The target was a DUF7718 domain-containing protein from the Parcubacteria group.

Target sequence: MTKFVLTITPTDKIHVSFLQRKNKILKFSVHYTARVNKRWISVIRYDTAHKFWRIPHKHLFYIKKKPVIIFEKEQNYNTLFTKAYEDIKKNYQKYKENYLTNK

Starting minibinder sequence: MKKKYSKEERREILKKFFRKFLRRSKRYLRNNPSLLRFLESALDEISEDTLGDFLEEFEERTGGEYAGVRMELEDMLDEYEEYLEQ

In silico complex, binder last:
């Protein structure tokens, strides 16, 4: 299992984990956390990763309402992993604003 | 093809990993005894069959807060799965 953290800014981090064999991703998690009110909070997470929950999905988090889970239609995990990373890298400010405003 | 562990053995192994998760997470839970009690109560009932419902309720109770606990929980699940595959 490969795990690492990418720091976007001092207050924004992407936590990445994946298992890969022969250039094929078998499971992954891409998890954006932000520093809010002196605490690290989860903003959005893409996850394929558990044998009990094998269906790819995206968790959107909010400050005052419960998380929303959206199924991802893409079944190719290499493609979905790249999409998840690029989506977060491009859109993290929007996702953080949505968290703070419950949108 | 024979599994290494019976269902009952896997449940006991899962409970051991869950207890490690609780120990690693206690520093994040000092100011939320209600969440700590929920997690301790889940330890008694946790199994592969109930894990999905537990994870759903955990996210409902925490939202985006307690990212440290969430990450320890995910690490515990990864470690448990890797242990079973040995």
């Amino acid at each position: 299992m490969t795990k690492f953290v990418l720091t976007i800014t001092p207050t924004d981090k992407i936590h990445v984990s994946f298992l890969q064999r022969k250039n094929k991703i078998l499971k992954f998690s891409v998890h954006y956390t932000a520093r809010v009110n002196k605490r690290w909070i989860s903003v959005i997470r893409y996850d394929t990763a558990h044998k009990f929950w094998r269906i790819p999905h995206k968790h959107l988090f909010y400050i005052k309402k419960k998380p929303v889970i959206i199924f991802e239609k893409e079944q190719n995990y290499n493609t979905l992993f790249t999409k998840a990373y690029e989506d977060i890298k491009k859109n993290y400010q929007k996702y953080k604003e949505n968290y703070l405003t419950n949108k | 093809m024979k599994k290494k562990y019976s269902k009952e053995e896997r449940r006991e192994i899962l409970k051991k990993f869950f207890r490690k998760f609780l120990r690693r997470s206690k520093r994040y839970l000092r100011n939320n005894p209600s969440l700590l009690r929920f997690l301790e109560s889940a330890l008694d009932e946790i199994s592969e069959d109930t894990l999905g419902d537990f994870l759903e309720e955990f996210e409902e109770r925490t939202g985006g807060e307690y990212a440290g606990v969430r990450m320890e929980l995910e690490d515990m699940l990864d470690e448990y799965e890797e242990y079973l595959e040995q």

All structures and outcomes here were computed, not measured, with the effect of each substitution inferred from the predicted interface.

## Round 1: E59P

Glu59, in helix 3 of the binder, formed a salt bridge with target Arg45, hydrogen-bonded to His59 and lay against His59 and Phe61. E59P was predicted to be very harmful, and the starting design remained the running best. The variant could not be placed reliably on the target. Proline removes the carboxylate and also disrupts helical hydrogen bonding, so either effect could have been responsible.

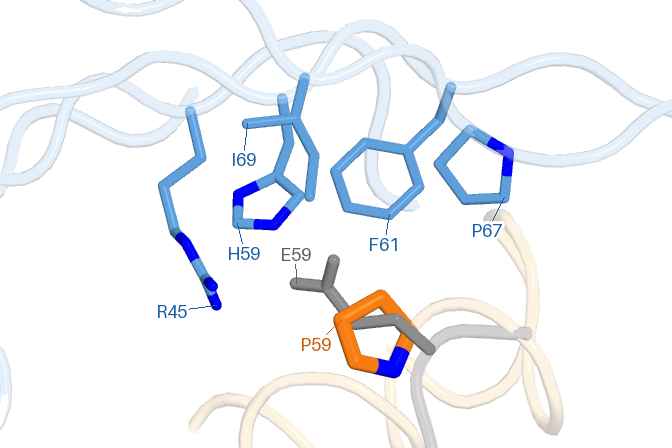
E59P, with the old side chain in gray, the new one in orange, and target residues including Arg45, His59 and Phe61 in blue. These views use one predicted model apiece and draw its polar contacts as dashes; the text counts only contacts that most of the models share.

## Round 2: D75P

In binder helix 4, Asp75 formed a salt bridge with target Lys3. D75P was predicted to be harmful and was discarded. Pro75 only grazed Lys3, and new contacts elsewhere, from binder Glu60 to target Lys66 and from binder Arg70 to target His31, did not compensate. Proline, which lacks a backbone amide hydrogen, probably strained the helix.

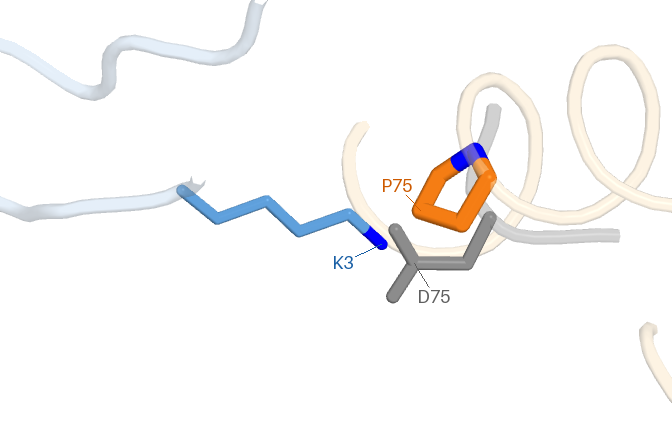
D75P beside target Lys3.

## Round 3: L84V

L84V shortened a residue near the end of binder helix 4 that only brushed target Lys51. The substitution was predicted to be harmless, but offered no gain and was not kept. Val84 made no consistent contact with the target, suggesting that this position contributed little to the interface.

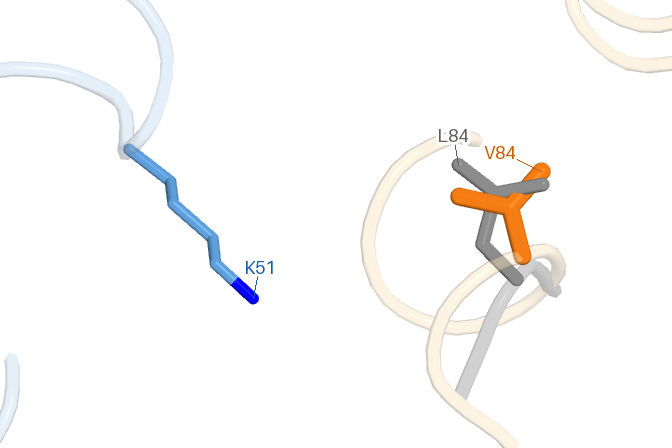
L84V shown with target Lys51.

## Round 4: G64K

Gly64, in the binder loop between helices 3 and 4, shared a main-chain hydrogen bond with target Ser42. Predicted to be severely harmful, G64K was dropped. No dependable binding arrangement emerged. Glycine fits tight spaces and adopts backbone angles unfavorable to other residues, and the loop may have needed either property to reach Ser42.

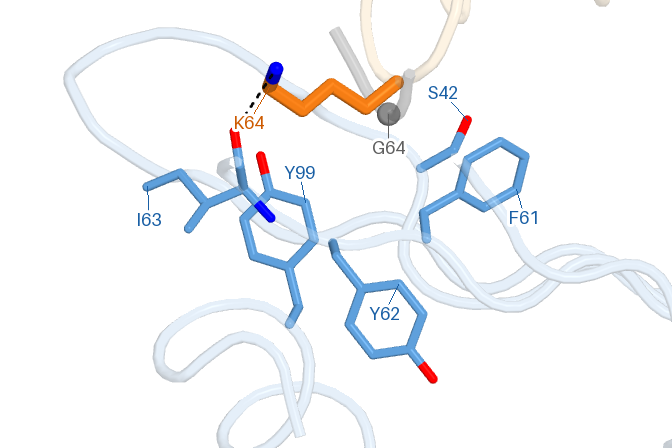
G64K among target Ser42, Phe61, Tyr62, Ile63 and Tyr99.

## Round 5: G63D

The neighboring loop residue, Gly63, made only glancing contact with target Phe61 and Pro67. G63D was predicted to be very harmful, leaving the running best unchanged. The binder's placement became uncertain. The sparse original contacts did not explain so large an effect, although this glycine may also have helped the loop to turn.

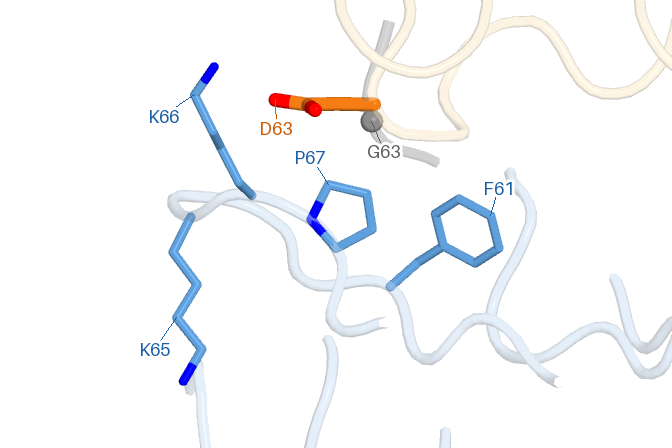
G63D with target Phe61, Lys65, Lys66 and Pro67.

## Round 6: E60W

Glu60 of binder helix 3 lightly touched target Lys66 and Pro67. E60W was predicted to be harmless, with no advantage that warranted keeping it. Trp60 rested against Lys66, as aromatic rings often do along a lysine's aliphatic stem. The position apparently had room for bulk but gained little from it.

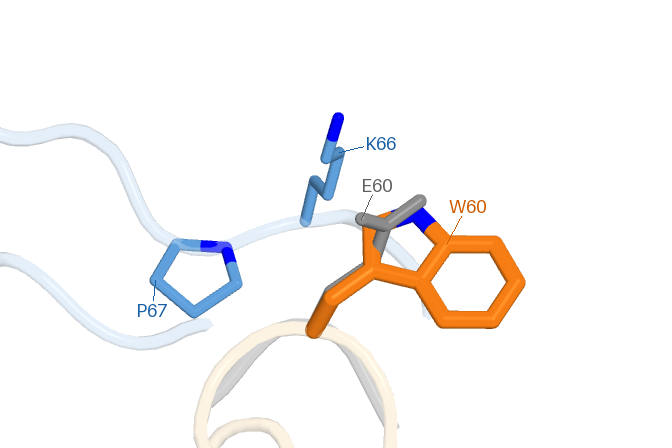
E60W next to target Lys66 and Pro67.

## Round 7: L51M and E60Q

Two substitutions were made in binder helix 3, where Leu51 lay against target Phe52 and Glu60 skimmed target Lys66 and Pro67. Together, L51M and E60Q were predicted to be helpful, and the variant became the running best. Met51 retained the Phe52 contact, while Gln60 had no lasting partner on the target. Flexible methionine may have fitted the aromatic ring better, but neither substitution was tested alone, so the gain could not be assigned to either.

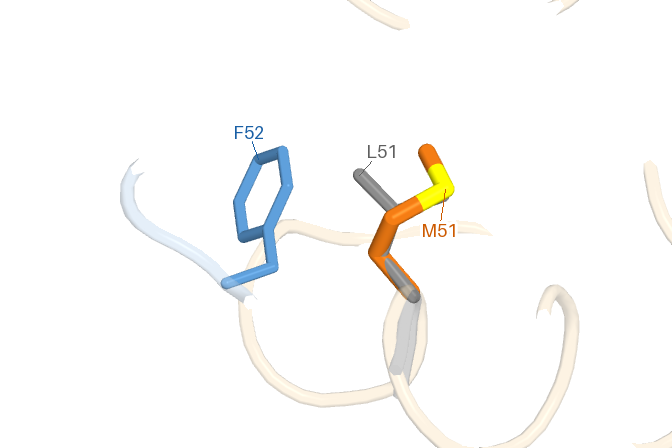
L51M beside target Phe52.

## Round 8: E59Y

E59Y put an aromatic ring in place of the binder glutamate that engaged target Arg45, His59 and Phe61. It was predicted to be highly harmful and was rejected. Tyr59 still leaned on His59, but the salt bridge, hydrogen bond and Phe61 contact were gone. Binder Arg70 no longer sat close to the like-charged target Arg45, yet any relief was apparently outweighed by losing the glutamate's interactions.

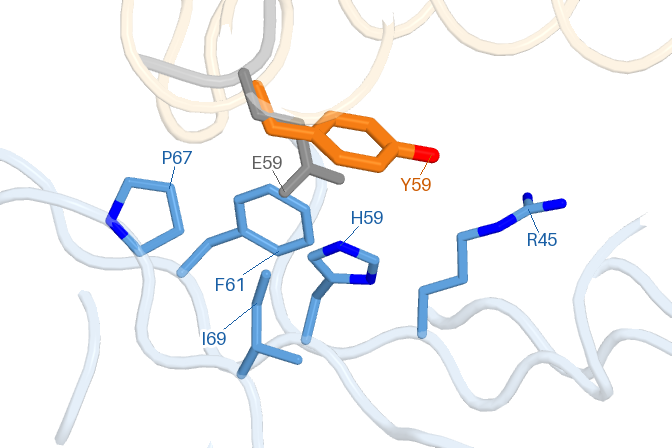
E59Y with target residues including Arg45, His59 and Phe61.

## Round 9: E59F

With Glu59 still paired with target Arg45 and His59 in the running best, E59F was tried. This too was predicted to be very harmful and was not retained. The complex could not be modelled with confidence. Phenylalanine offers neither a charge nor a polar group, and probably left both target residues without a suitable partner.

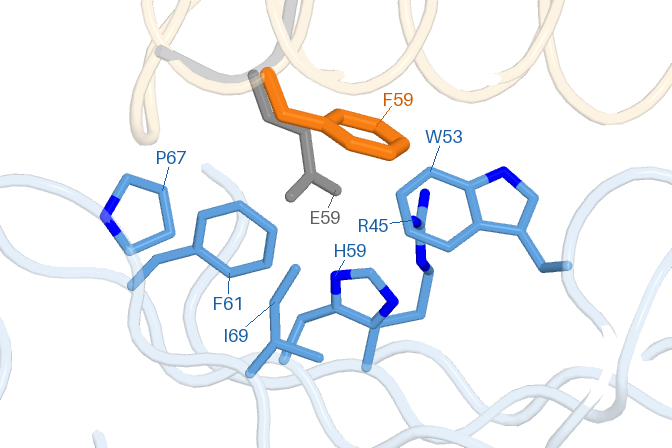
E59F laid onto the earlier design's pose, with target residues including Arg45, Trp53, His59 and Phe61.

## Round 10: E59M

E59M exchanged the same glutamate, the partner of target Arg45, His59 and Phe61, for another flexible side chain. The prediction was that it would be severely harmful, so Glu59 stayed. No reliable placement was found. Because methionine suits helices and is fairly close to glutamate in size, the result pointed to the missing carboxylate more than to crowding.

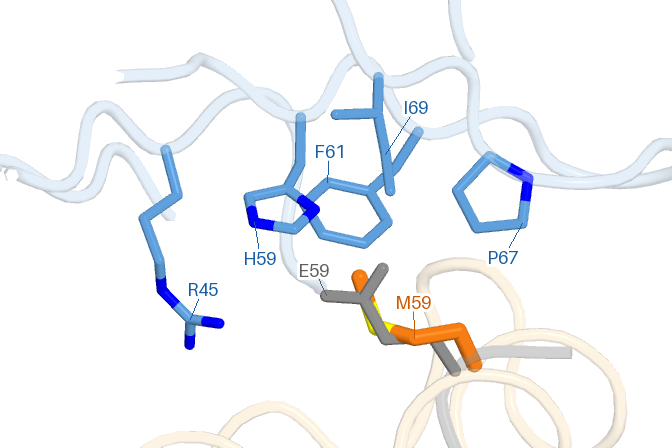
E59M near target Arg45, His59 and Phe61.

## Round 11: D75Y

D75Y replaced the helix 4 aspartate that paired with target Lys3. It was predicted to be harmless, and the running best stood. Tyr75 scarcely reached Lys3. Binder Arg70 also lost its contacts with target Ser42 and Phe61, and binder Met71 its contact with target His31. The salt bridge at position 75 thus appeared dispensable, supporting the view that D75P had acted through the backbone.

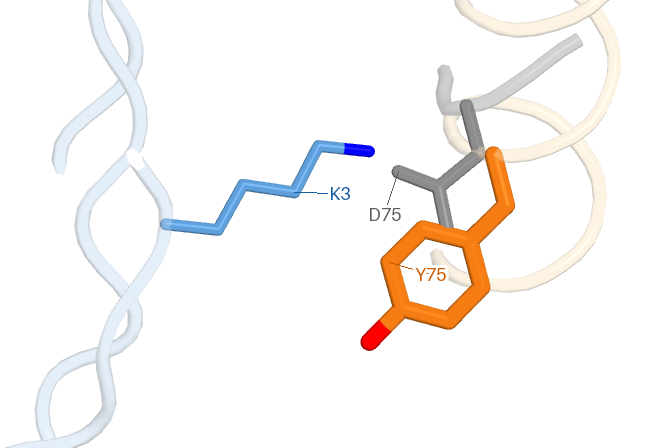
D75Y shown with target Lys3.

## Round 12: E59G

E59G removed the binder side chain that contacted target Arg45, His59 and Phe61. The removal was predicted to be very harmful and was not carried forward. The binder had no well-defined position on the target. Glycine cannot crowd a site, so the lost interactions were again the likely cause, perhaps compounded by a less stable helix.

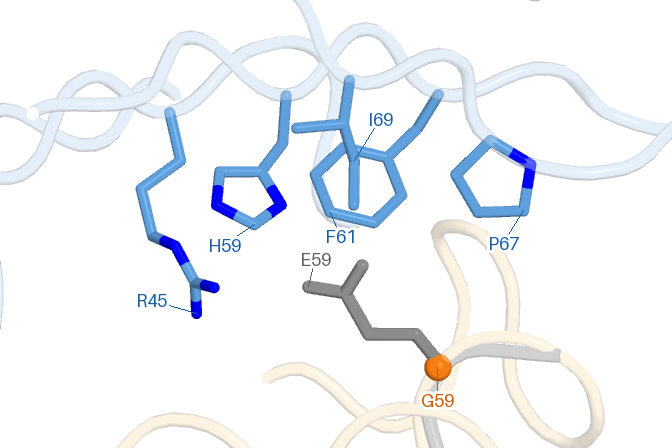
E59G laid onto the earlier design's pose, near target Arg45, His59 and Phe61.

## Round 13: M71R

In the running best, Met71 of helix 4 nestled against target His15 and His31. M71R was set aside after being predicted to be highly harmful. It yielded no trustworthy model of the complex. A longer, positively charged side chain may have been hard to accommodate against the two rings, particularly on a target surface already rich in lysine and arginine.

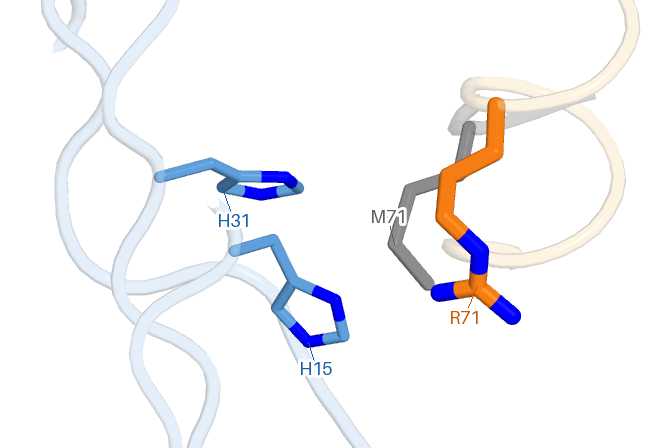
M71R beside target His15 and His31.

## Round 14: E48Q

Glu48, in binder helix 3, formed a salt bridge with target Lys51 and touched Phe52. E48Q was predicted to be helpful and joined L51M and E60Q in the running best. Gln48 kept the Phe52 contact without the salt bridge. Elsewhere, binder Arg70 lost its contacts with target Ser42 and Phe61, and binder Glu74 its salt bridge with target Arg45. These losses did not explain the improvement, though a neutral amide may be easier than a carboxylate to shield from water beside an aromatic ring.

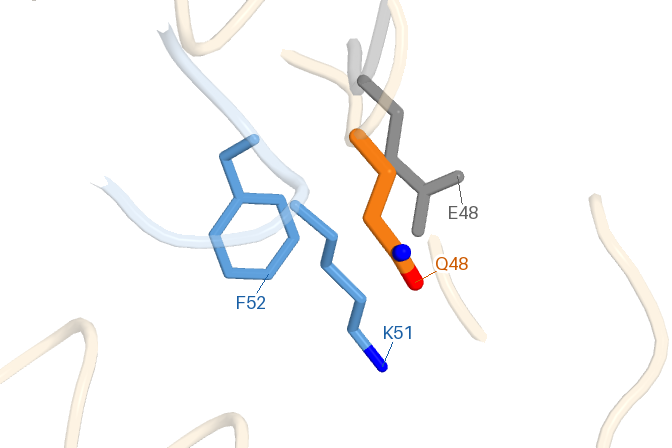
E48Q with target Lys51 and Phe52.

## Round 15: G64Q

G64Q added a neutral side chain to the loop glycine whose backbone bonded to that of target Ser42. It was predicted to be very harmful, and Gly64 was retained. As with lysine, the binding arrangement became unreliable. The shared result suggested a constraint of space or backbone geometry, independent of charge.

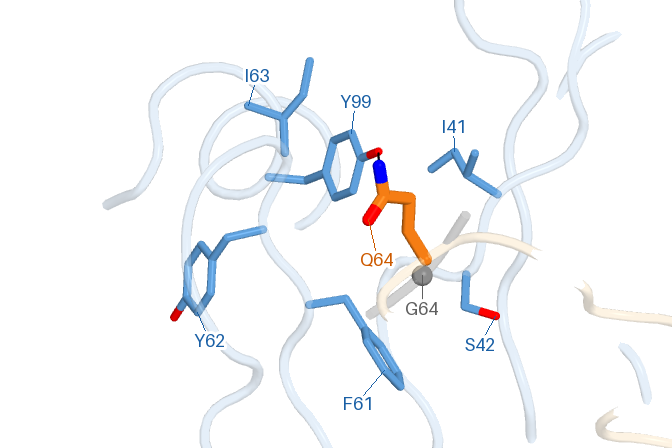
G64Q among target residues including Ile41, Ser42 and Phe61.

## Round 16: Y66D

Tyr66, in the same binder loop, had only marginal contact with target Arg39. Y66D was predicted to be severely harmful and was discarded. Asp66 formed no persistent interaction with the target, despite its charge being opposite to that of Arg39. The contacts did not account for the result, but the tyrosine ring may have supported the loop from within the binder.

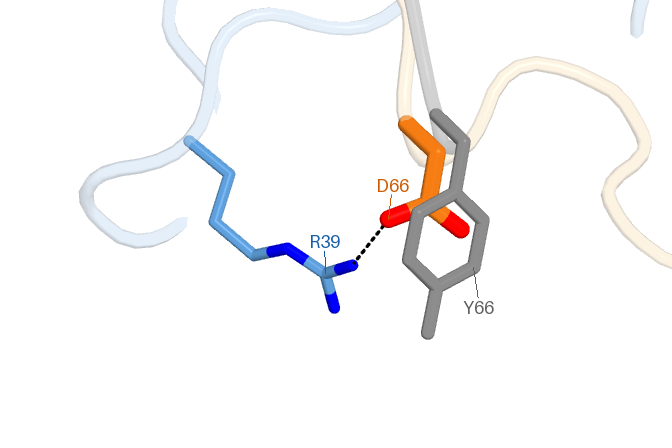
Y66D shown with target Arg39.

## Round 17: M51I

M51I placed a β-branched residue in binder helix 3, where Met51 rested on target Phe52. The change was predicted to be harmless but no better, so methionine remained. Ile51 made no regular target contact. Binder Leu55 and Glu59 also lost their packing against target Trp53 and Pro67, respectively, and binder Glu81 its hydrogen bond to target His50. These interactions appeared to matter little in this design.

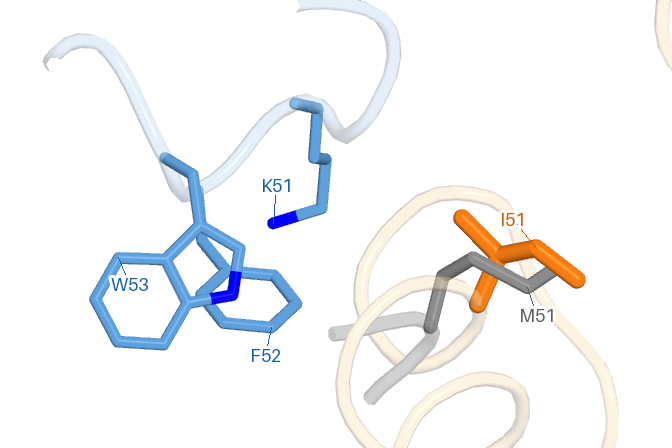
M51I with target Lys51, Phe52 and Trp53.

## Round 18: G68E

Gly68, early in binder helix 4, had no sustained contact with the target. G68E was predicted to be helpful and entered the running best. Glu68 lay against target Trp40, adding a contact that the glycine had not made. Glutamate also favors helices more than glycine does, so the gain may have reflected packing, a steadier helix or both.

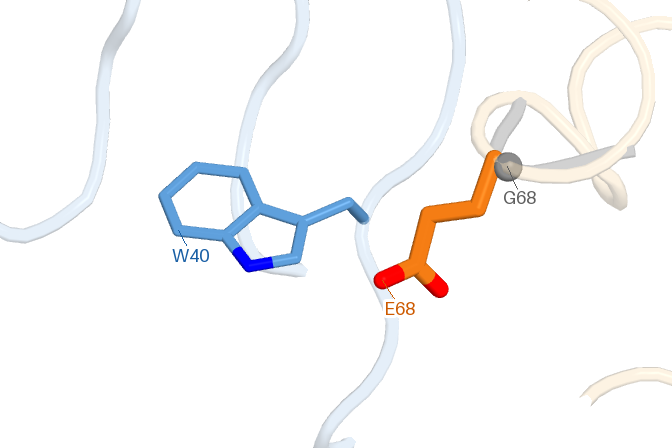
G68E beside target Trp40.

## Round 19: E59F and A67P

E59F was combined with A67P. Binder Glu59 had contacted target Arg45, His59, Phe61 and Pro67, while Ala67, at the start of binder helix 4, sat against target Ile41 and Ser42. The pair was predicted to be very harmful and was rejected. No credible placement was obtained. E59F alone had done comparable damage in round 9, so the effect of A67P could not be determined.

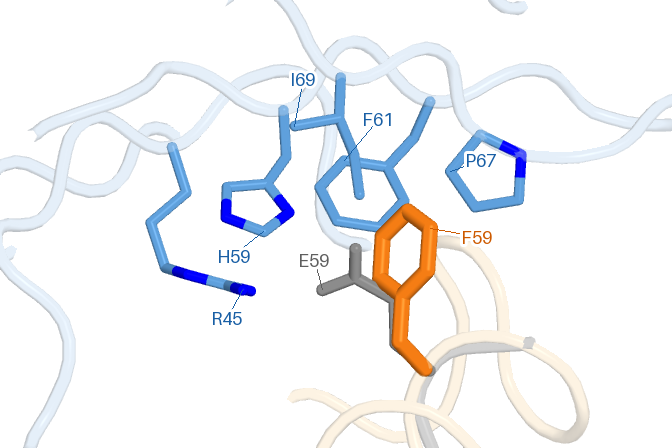
E59F laid onto the earlier design's pose, with target residues including Arg45, His59, Phe61 and Pro67.

## Final design

The best design overall came from round 18 and carried E48Q, L51M, E60Q and G68E. It was predicted to be far better than the starting design, and its interface was modelled with confidence.

Final sequence: MKKKYSKEERREILKKFFRKFLRRSKRYLRNNPSLLRFLESALDEISQDTMGDFLEEFEQRTGGEYAEVRMELEDMLDEYEEYLEQ

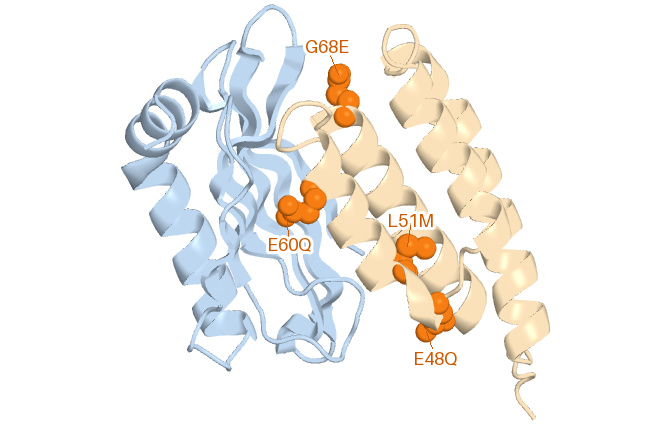
The final complex, with the target in pale blue, the binder in pale orange and the side chains that differ from the start as orange spheres.

## What the predictions favored

The predictions most clearly favored glutamate at binder position 59, facing target Arg45, His59 and Phe61. Every replacement tried there was very harmful, although none was acidic. They also favored an intact loop, with Gly64 bonded to the backbone of target Ser42 and with Gly63 and Tyr66 preserved despite their few contacts. At position 71, uncharged methionine suited target His15 and His31, and at position 68 a glutamate reaching target Trp40 was preferred to glycine.

In the final model, binder Glu65, Asp78 and Glu81 complemented the target's basic Arg39, Lys3 and Lys27, while binder Glu74, Leu77 and Glu81 contacted target His50, but these positions were never varied. Not every salt bridge was needed: Asp75 could give way to tyrosine, and glutamine was preferred at position 48. Positions 51, 60 and 84 tolerated the alternatives tried, with Met51 and Gln60 favored as a pair.

The predictions argued against removing the carboxylate at position 59, adding side chains to the loop glycines, replacing Tyr66 with aspartate, placing arginine at position 71 or interrupting helix 4 with proline at position 75.